# Editing a nanobody against the phosphodiesterase CpdA

The target is the 3',5'-cyclic adenosine monophosphate phosphodiesterase CpdA from the Asgard group of archaea, or possibly one domain of it.

Target sequence: MVKILAVADVHSPRYLEEFVKALAHHEQPDVFLLAGDMINRGNAEEYTTVLNTIEKVLGTDFPIIGCFGNEEYSEVRKEIISTVGDRMIFLDEKSFILESNDLKVGIVGTQGSLDKATSWQRRNIPSVKGVFERRAKRAASLLKKMKDKVDHRILLMHYSPCLETCEGEDTKAFSWLGSRKFYRVVVEHQPDLVIHGHVHNSNRHEVTIGSSLIRNVALPAVGFITELNVWDATRT

Starting nanobody (VHH): QLQLVESGGGLVQAGGSLRLSCTASGSGNFMGWFRQGPGKEREFVAVITSKSGNKYYVDSVKGRFTISRDNAKNTLYLQMNSLKSEDTAVYYCAAARYFLGGLAYWGKGTRVTVSS

Co-folded model of the target and the binder:
């Protein structure tokens, strides 16, 4: 069994107090997953605050693996990595394999995609529709390549892959919460677990699509650190 | 002062195998192997967490390299199979507080040369 803790959208320092309180309910995991927007408004130094907060409550004897959200602006990501990149792994359109308790768990990390670009993205990201398409194709490729190499596959992403975990949000906002492109990736490739953030005001935090469990782990939405477990189905 | 002593490096033909050992006088939160190839920065190869025993590998060595630890002997191992010329490097043992080698004690390194 591999014990996973996951959270997104701390927006440090905005929800830092809530994050500290939520962490106190937990013991050390096998891996801690960060699904983006751990900092607010590109404030790169706050990533150190987030990691120090985790360390203070849970120690450091487990890996921390994250993807970037929209508040980790592209222009500050090099600064974030230079500051804390020796303390955790960033999966920015990349994959990683964790081996724990004789289980191999593949993790694909992506920011994800939106059905519509925001006005800021249209002005500031060249060919943003192409970027969204390429992220979905890349995630699919990584999930496919690892399928026969691991016991479990996790898709760690910031934007939502589905509408079910957006229920309770204003339906006019749905195009900026996630992407049908990533919904198709999940349906086609069936990772065991999909972990996402970004959705702050939903009232439905999980859904199963095919064999894939999808969890919204945004701290403002759920109010706690999400605990998940993956099992060796062949040992029983 | 934590001391780390690597051994097991050498010259090997492509497709061959080597086993690196690291005897440590103590432990960090992460025990691991890093390498520095000619003209390159030091890079992560494999780490194991001291408490949970979780293992992590750089993509280029997955399925070929295996990290393990003998707690009774305070010894860290790297089994390297199916070696390639790009694996040629000085391999460093590390005991670190942070995942990718932050606040680490380092060994002196052991050289691995993979010939075609």
């Amino acid at each position: 069994m591999v014990k996973i803790l996951a959270v997104a959208d701390v927006h440090s320092p905005r929800y830092l107090e809530e994050f500290v309180k939520a962490l106190a309910h937990h013991e050390q995991p096998d891996v801690f997953l960060l699904a983006g927007d751990m900092i607010n408004r590109g404030n790169a130094e706050e990533y150190t605050t987030v990691l120090n907060t985790i360390e203070k409550v849970l120690g450091t004897d487990f890996p921390i693996i994250g993807c970037f959200g929209n508040e980790e602006y592209s222009e500050v990501r090099k600064e974030i990595i230079s500051t804390v990149g020796d303390r955790m792994i960033f999966l920015d359109e990349k994959s990683f394999i964790l081996e724990s308790n004789d289980l191999k768990v593949g993790i694909v990390g992506t920011q994800g995609s939106l059905d519509k670009a925001t006005s800021w993205q249209r002005r500031n990201i060249p060919s943003v529709k192409g970027v969204f398409e390429r992220r979905a194709k890349r995630a699919a490729s990584l999930l496919k390549k690892m399928k026969d190499k691991v016991d479990h596959r996790i898709l760690l992403m910031h934007y939502s892959p589905c509408l079910e975990t957006c229920e309770g949000e204003d339906t006019k906002a749905f195009s900026w919460l996630g992407s049908r492109k990533f919904y198709r990736v999940v349906v086609e490739h069936q990772p065991d677990l999909v972990i996402h953030g970004h959705v702050h005001n939903s009232n439905r935090h999980e859904v199963t699509i095919g064999s894939s469990l999808i969890r919204n782990v945004a701290l403002p939405a759920v109010g706690f650190i999400t605990e998940l477990n993956v099992w060796d189905a062949t040992r029983t | 002062q934590l001391q780390l002593v690597e051994s097991g490096g050498g010259l090997v033909q492509a497709g061959g195998s080597l086993r690196l050992s690291c005897t440590a006088s103590g432990s960090g939160n992460f025990m691991g192997w890093f390498r520095q190839g000619p003209g390159k920065e030091r890079e992560f190869v494999a780490v194991i967490t001291s408490k949970s025993g979780n293992k992590y590998y750089v993509d280029s060595v997955k399925g070929r390299f295996t990290i393990s630890r003998d707690n009774a002997k305070n010894t860290l191992y790297l089994q390297m199979n199916s070696l390639k010329s790009e694996d040629t490097a000085v391999y460093y043992c590390a005991a670190a507080r942070y995942f990718l080698g932050g606040l680490a004690y380092w060994g002196k390194g052991t050289r691995v040369t993979v010939s075609s």

The site on the target includes helical residue E55, the loops T60–P63 and G85–M88, neighboring I89, and the strand S95–S100. Numbering is sequential along each chain and follows no antibody scheme.

All structures and outcomes here are computed predictions, plausible but untested by experiment. Each variant is made from, and compared with, the best design so far, called the incumbent.

## R97E

Reversing the binder's charge with R97E is computed to be unfavorable. R97 forms a salt bridge with target E55, so a glutamate plausibly turns attraction into repulsion. The model cannot place the variant reliably, which leaves its contacts unknown.

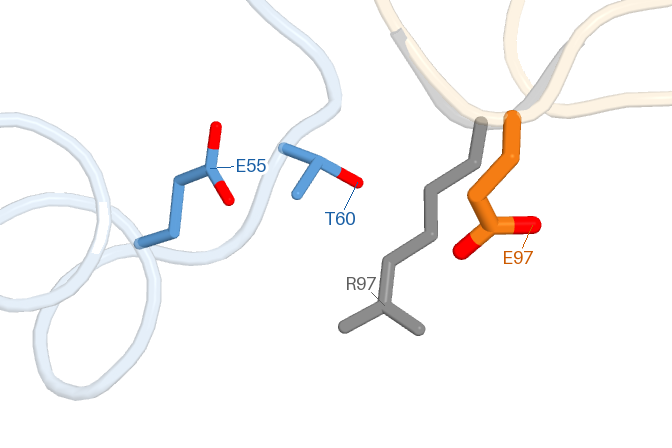
R97E near target E55 and T60, with the old side chain gray, the new one orange and target residues blue. Dashes in these pictures mark polar contacts in a single prediction; the text follows the consensus of the predictions, so the two can differ.

## F99R

The F99R variant ranks lower than the incumbent. The binder's phenylalanine rests against target P63, R87, M88 and I89. No dependable arrangement emerges for arginine, but a largely nonpolar patch with its own positive charge probably suits it poorly.

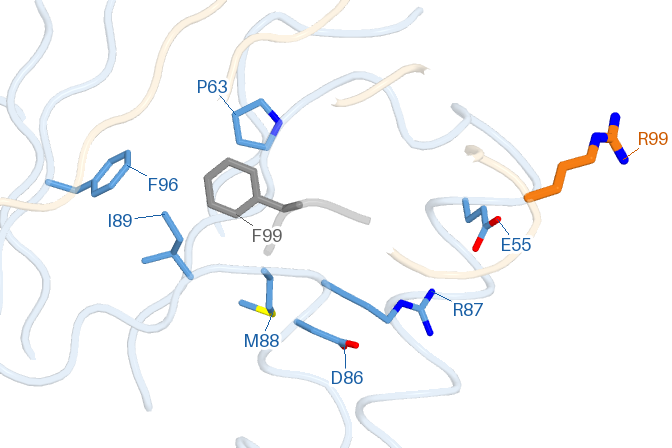
F99R laid onto the earlier design's pose, with target E55, P63, D86–I89 and F96.

## G101T

For G101T, the predicted effect is negative. Binder G101 only grazes target D86, and the threonine's placement is uncertain, so contacts do not explain the result. Glycine's small size or backbone freedom may matter.

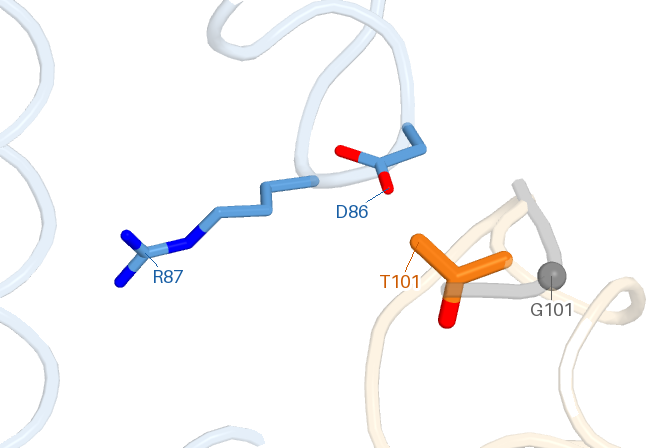
G101T beside target D86 and R87.

## N29H

N29H is predicted to be damaging. Binder N29 hydrogen-bonds to target T60. The bulkier histidine may fail to reproduce that geometry, although the modelled complex is too uncertain to show this.

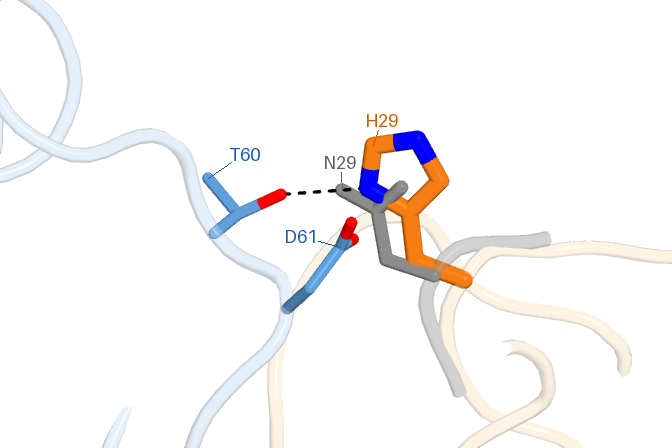
N29H beside target T60 and D61.

## S50K

S50K is predicted to be tolerated, with no clear gain, and is not kept. In the binder, serine and lysine both hydrogen-bond to target D61 through their backbone, which may explain why the side chain matters little.

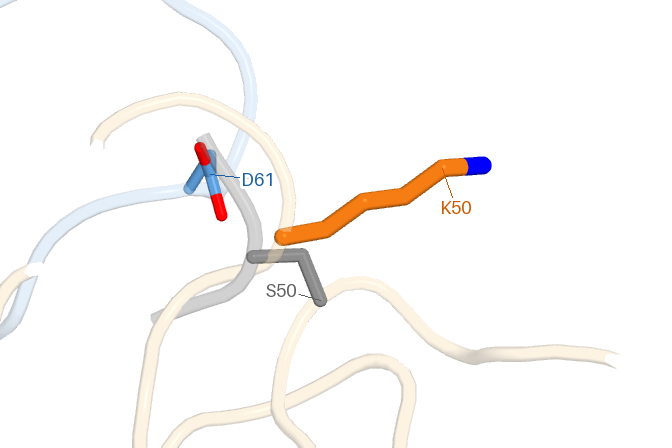
S50K beside target D61.

## S50T

The S50T variant ranks about level with the incumbent and is also set aside. Threonine only brushes target D61, and the backbone hydrogen bonds to it from binder positions 50 and 51 disappear. Those bonds therefore seem dispensable.

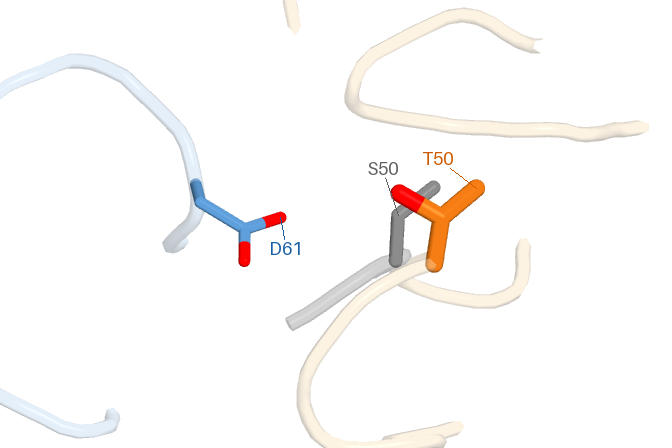
S50T beside target D61.

## N29D

N29D is computed to be unfavorable. Aspartate matches asparagine in size but lacks its amide donor, which could cost the hydrogen bond to target T60. It may also repel target D61. Without a reliable structure, both explanations remain inferences.

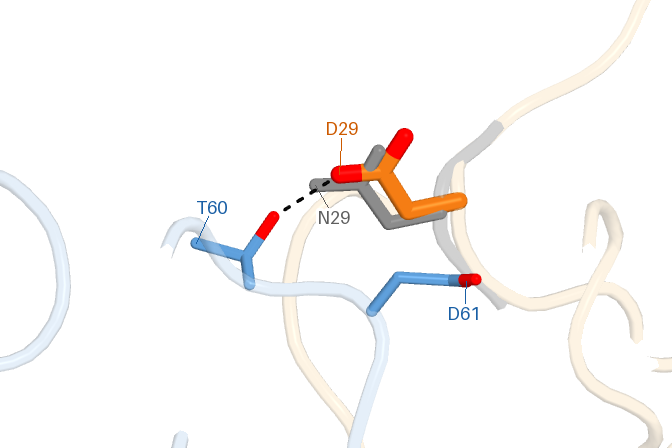
N29D with target T60 and D61.

## T49S

T49S is predicted to be advantageous and replaces the starting design as the incumbent. Threonine packs against target D61, whereas serine hydrogen-bonds to it. Removing the methyl group may let the hydroxyl orient more freely. Binder N54 also gains a hydrogen bond to the backbone of target N101.

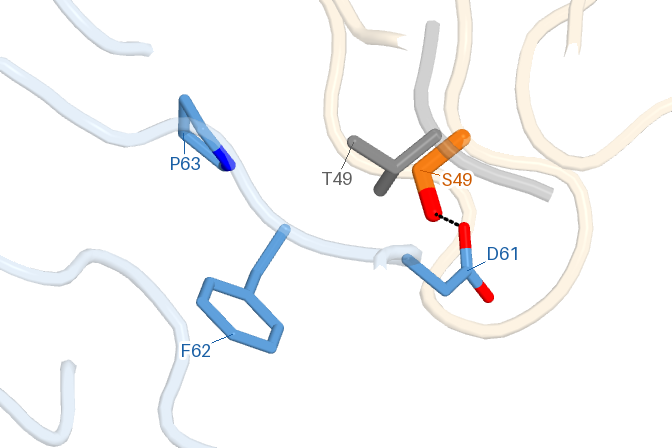
T49S with target D61, F62 and P63.

## R97E on the T49S background

With S49 in the binder, R97E again ranks lower. This time the contacts can be read: glutamate lies against target T60, but arginine's salt bridge to target E55 and backbone hydrogen bond to T60 are gone.

Other contacts shift too. Binder L100 loses its backbone pairing with target D86, and binder K62 approaches the like-charged target K104. The missing salt bridge is thus probably only part of the cost.

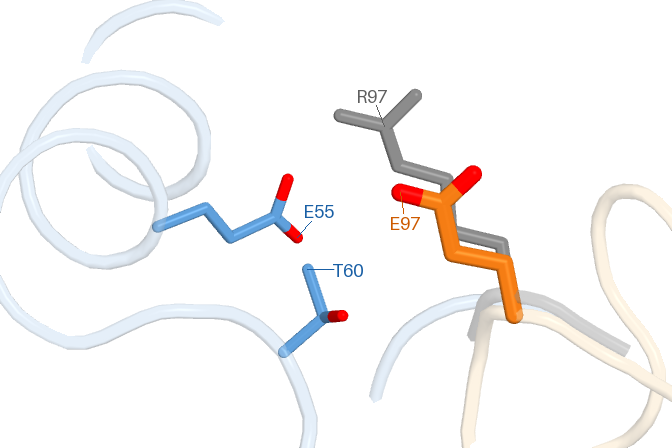
R97E with target E55 and T60.

## L100T

The predicted effect of L100T is strongly positive, and it joins T49S in the incumbent. Leucine pairs backbone to backbone with target D86 and contacts D86, M88 and I89. Threonine still touches D86 and M88, and it hydrogen-bonds to the target backbone at D86 and R87. A small hydroxyl side chain appears to suit this loop's exposed peptide groups.

Elsewhere, binder Y56 gains a hydrogen bond to the backbone of target D30, while binder N54 and F99 settle against target L98 and M88, respectively. Some contacts vanish, including the bonds from binder N54 to target N101 and from binder G102 to target D86. The benefit may partly reflect this wider adjustment.

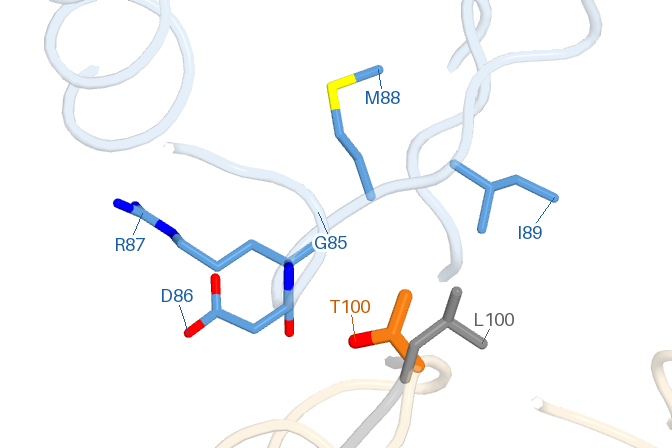
L100T alongside target G85–I89.

## Y98R

Y98R is predicted to be damaging. The binder's tyrosine hydrogen-bonds to target E55 and leans on target T60 and R87. Arginine makes a salt bridge to E55, but binder R97 loses its own, and the new charge sits near the positive R87. The edit seems to relocate a salt bridge while adding repulsion.

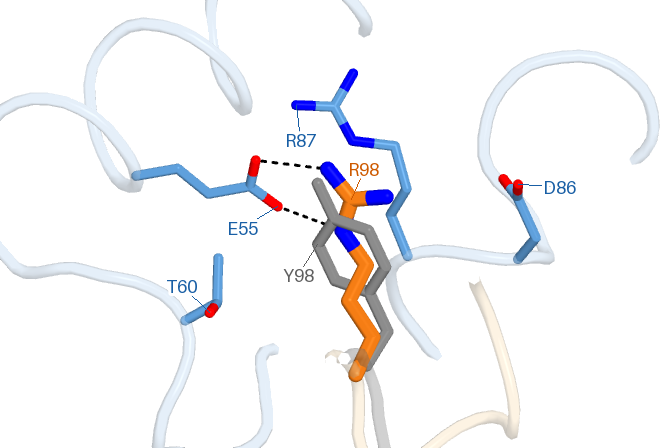
Y98R among target E55, T60, D86 and R87.

## S49F

The S49F variant ranks far lower. In the current incumbent, binder S49 makes only marginal contact with target D61. Phenylalanine reaches target D61, F62 and P63, while binder N54 loses its packing against target L98. The ring may crowd the loop despite its added contacts, consistent with serine also outranking the larger threonine here.

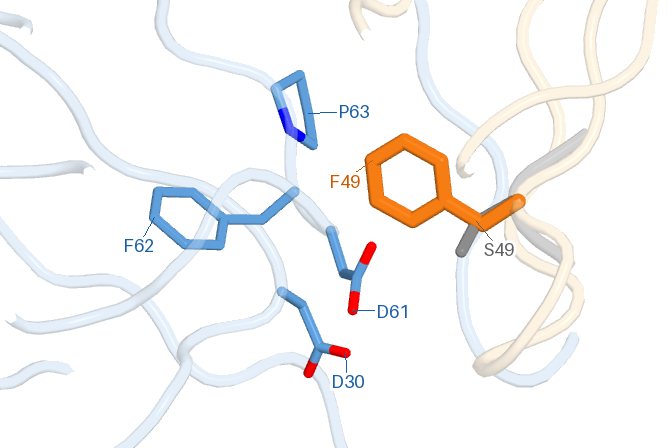
S49F with target D30, D61, F62 and P63.

## Y98F

Removing the hydroxyl through Y98F is computed to be unfavorable. The ring still meets target T60 and R87 and touches target E55, but cannot hydrogen-bond to it. Binder R97 also loses its salt bridge, as it does with Y98R. Tyrosine may therefore help position E55 for that bridge.

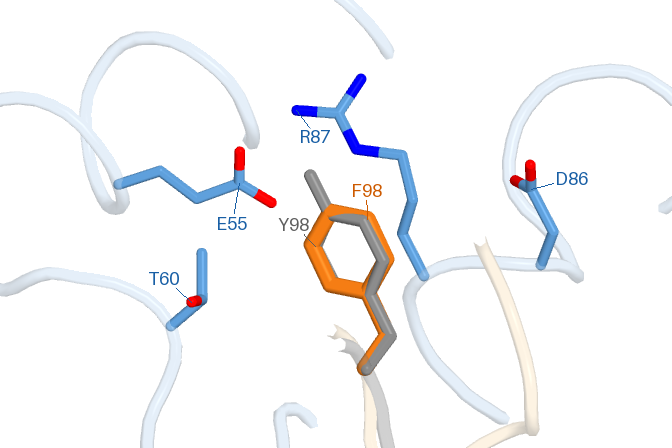
Y98F among target E55, T60, D86 and R87.

## F30L

F30L has a strongly negative predicted effect. Binder F30 lies against target D61 and F62, whereas leucine reaches only D61. Binder N29 loses its hydrogen bonds to target T60 and D61, and binder F99 trades target M88 for D61 and F62. The aromatic ring plausibly keeps these neighbors in place.

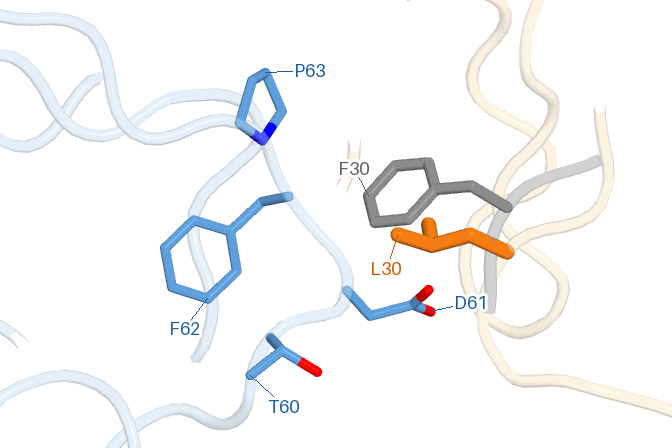
F30L alongside target T60–P63.

## The final design

The best design carries T49S and L100T. It ranks far higher than the start, and its interface is predicted with moderate confidence.

Final sequence: QLQLVESGGGLVQAGGSLRLSCTASGSGNFMGWFRQGPGKEREFVAVISSKSGNKYYVDSVKGRFTISRDNAKNTLYLQMNSLKSEDTAVYYCAAARYFTGGLAYWGKGTRVTVSS

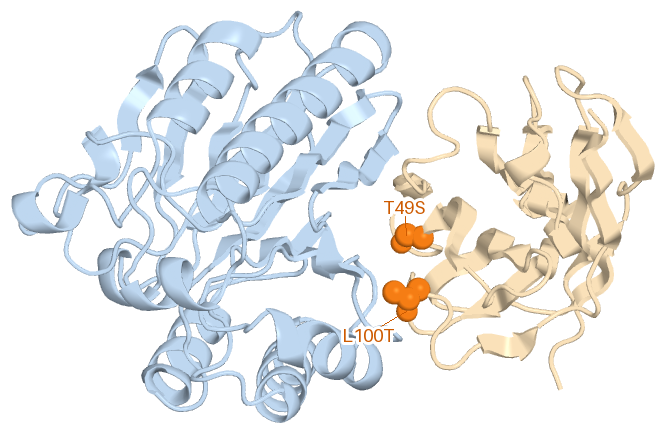
The final complex, with the target pale blue, the binder pale orange and side chains that differ from the start as orange spheres.

## What this target wants from a binder

Along the target's T60–P63 loop, the predictions favor a neutral amide at binder position 29, an aromatic ring at 30 and a small serine at 49. Binder position 50 tolerates lysine or threonine.

Target E55 is best served by the binder's positive R97 together with the hydroxyl of Y98. Around target D86–I89, the predictions favor a hydrophobic ring at binder position 99, a hydrogen-bonding threonine at 100 and glycine at 101. Binder F44, N54–Y57, D59 and K62 cover the target's S95–S100 strand, though no variant tests their preferences.

The binder changes to avoid are acids at 29 or 97, histidine at 29, arginine at 98 or 99, added bulk at 49 or 101, and loss of the ring at 30 or the hydroxyl at 98.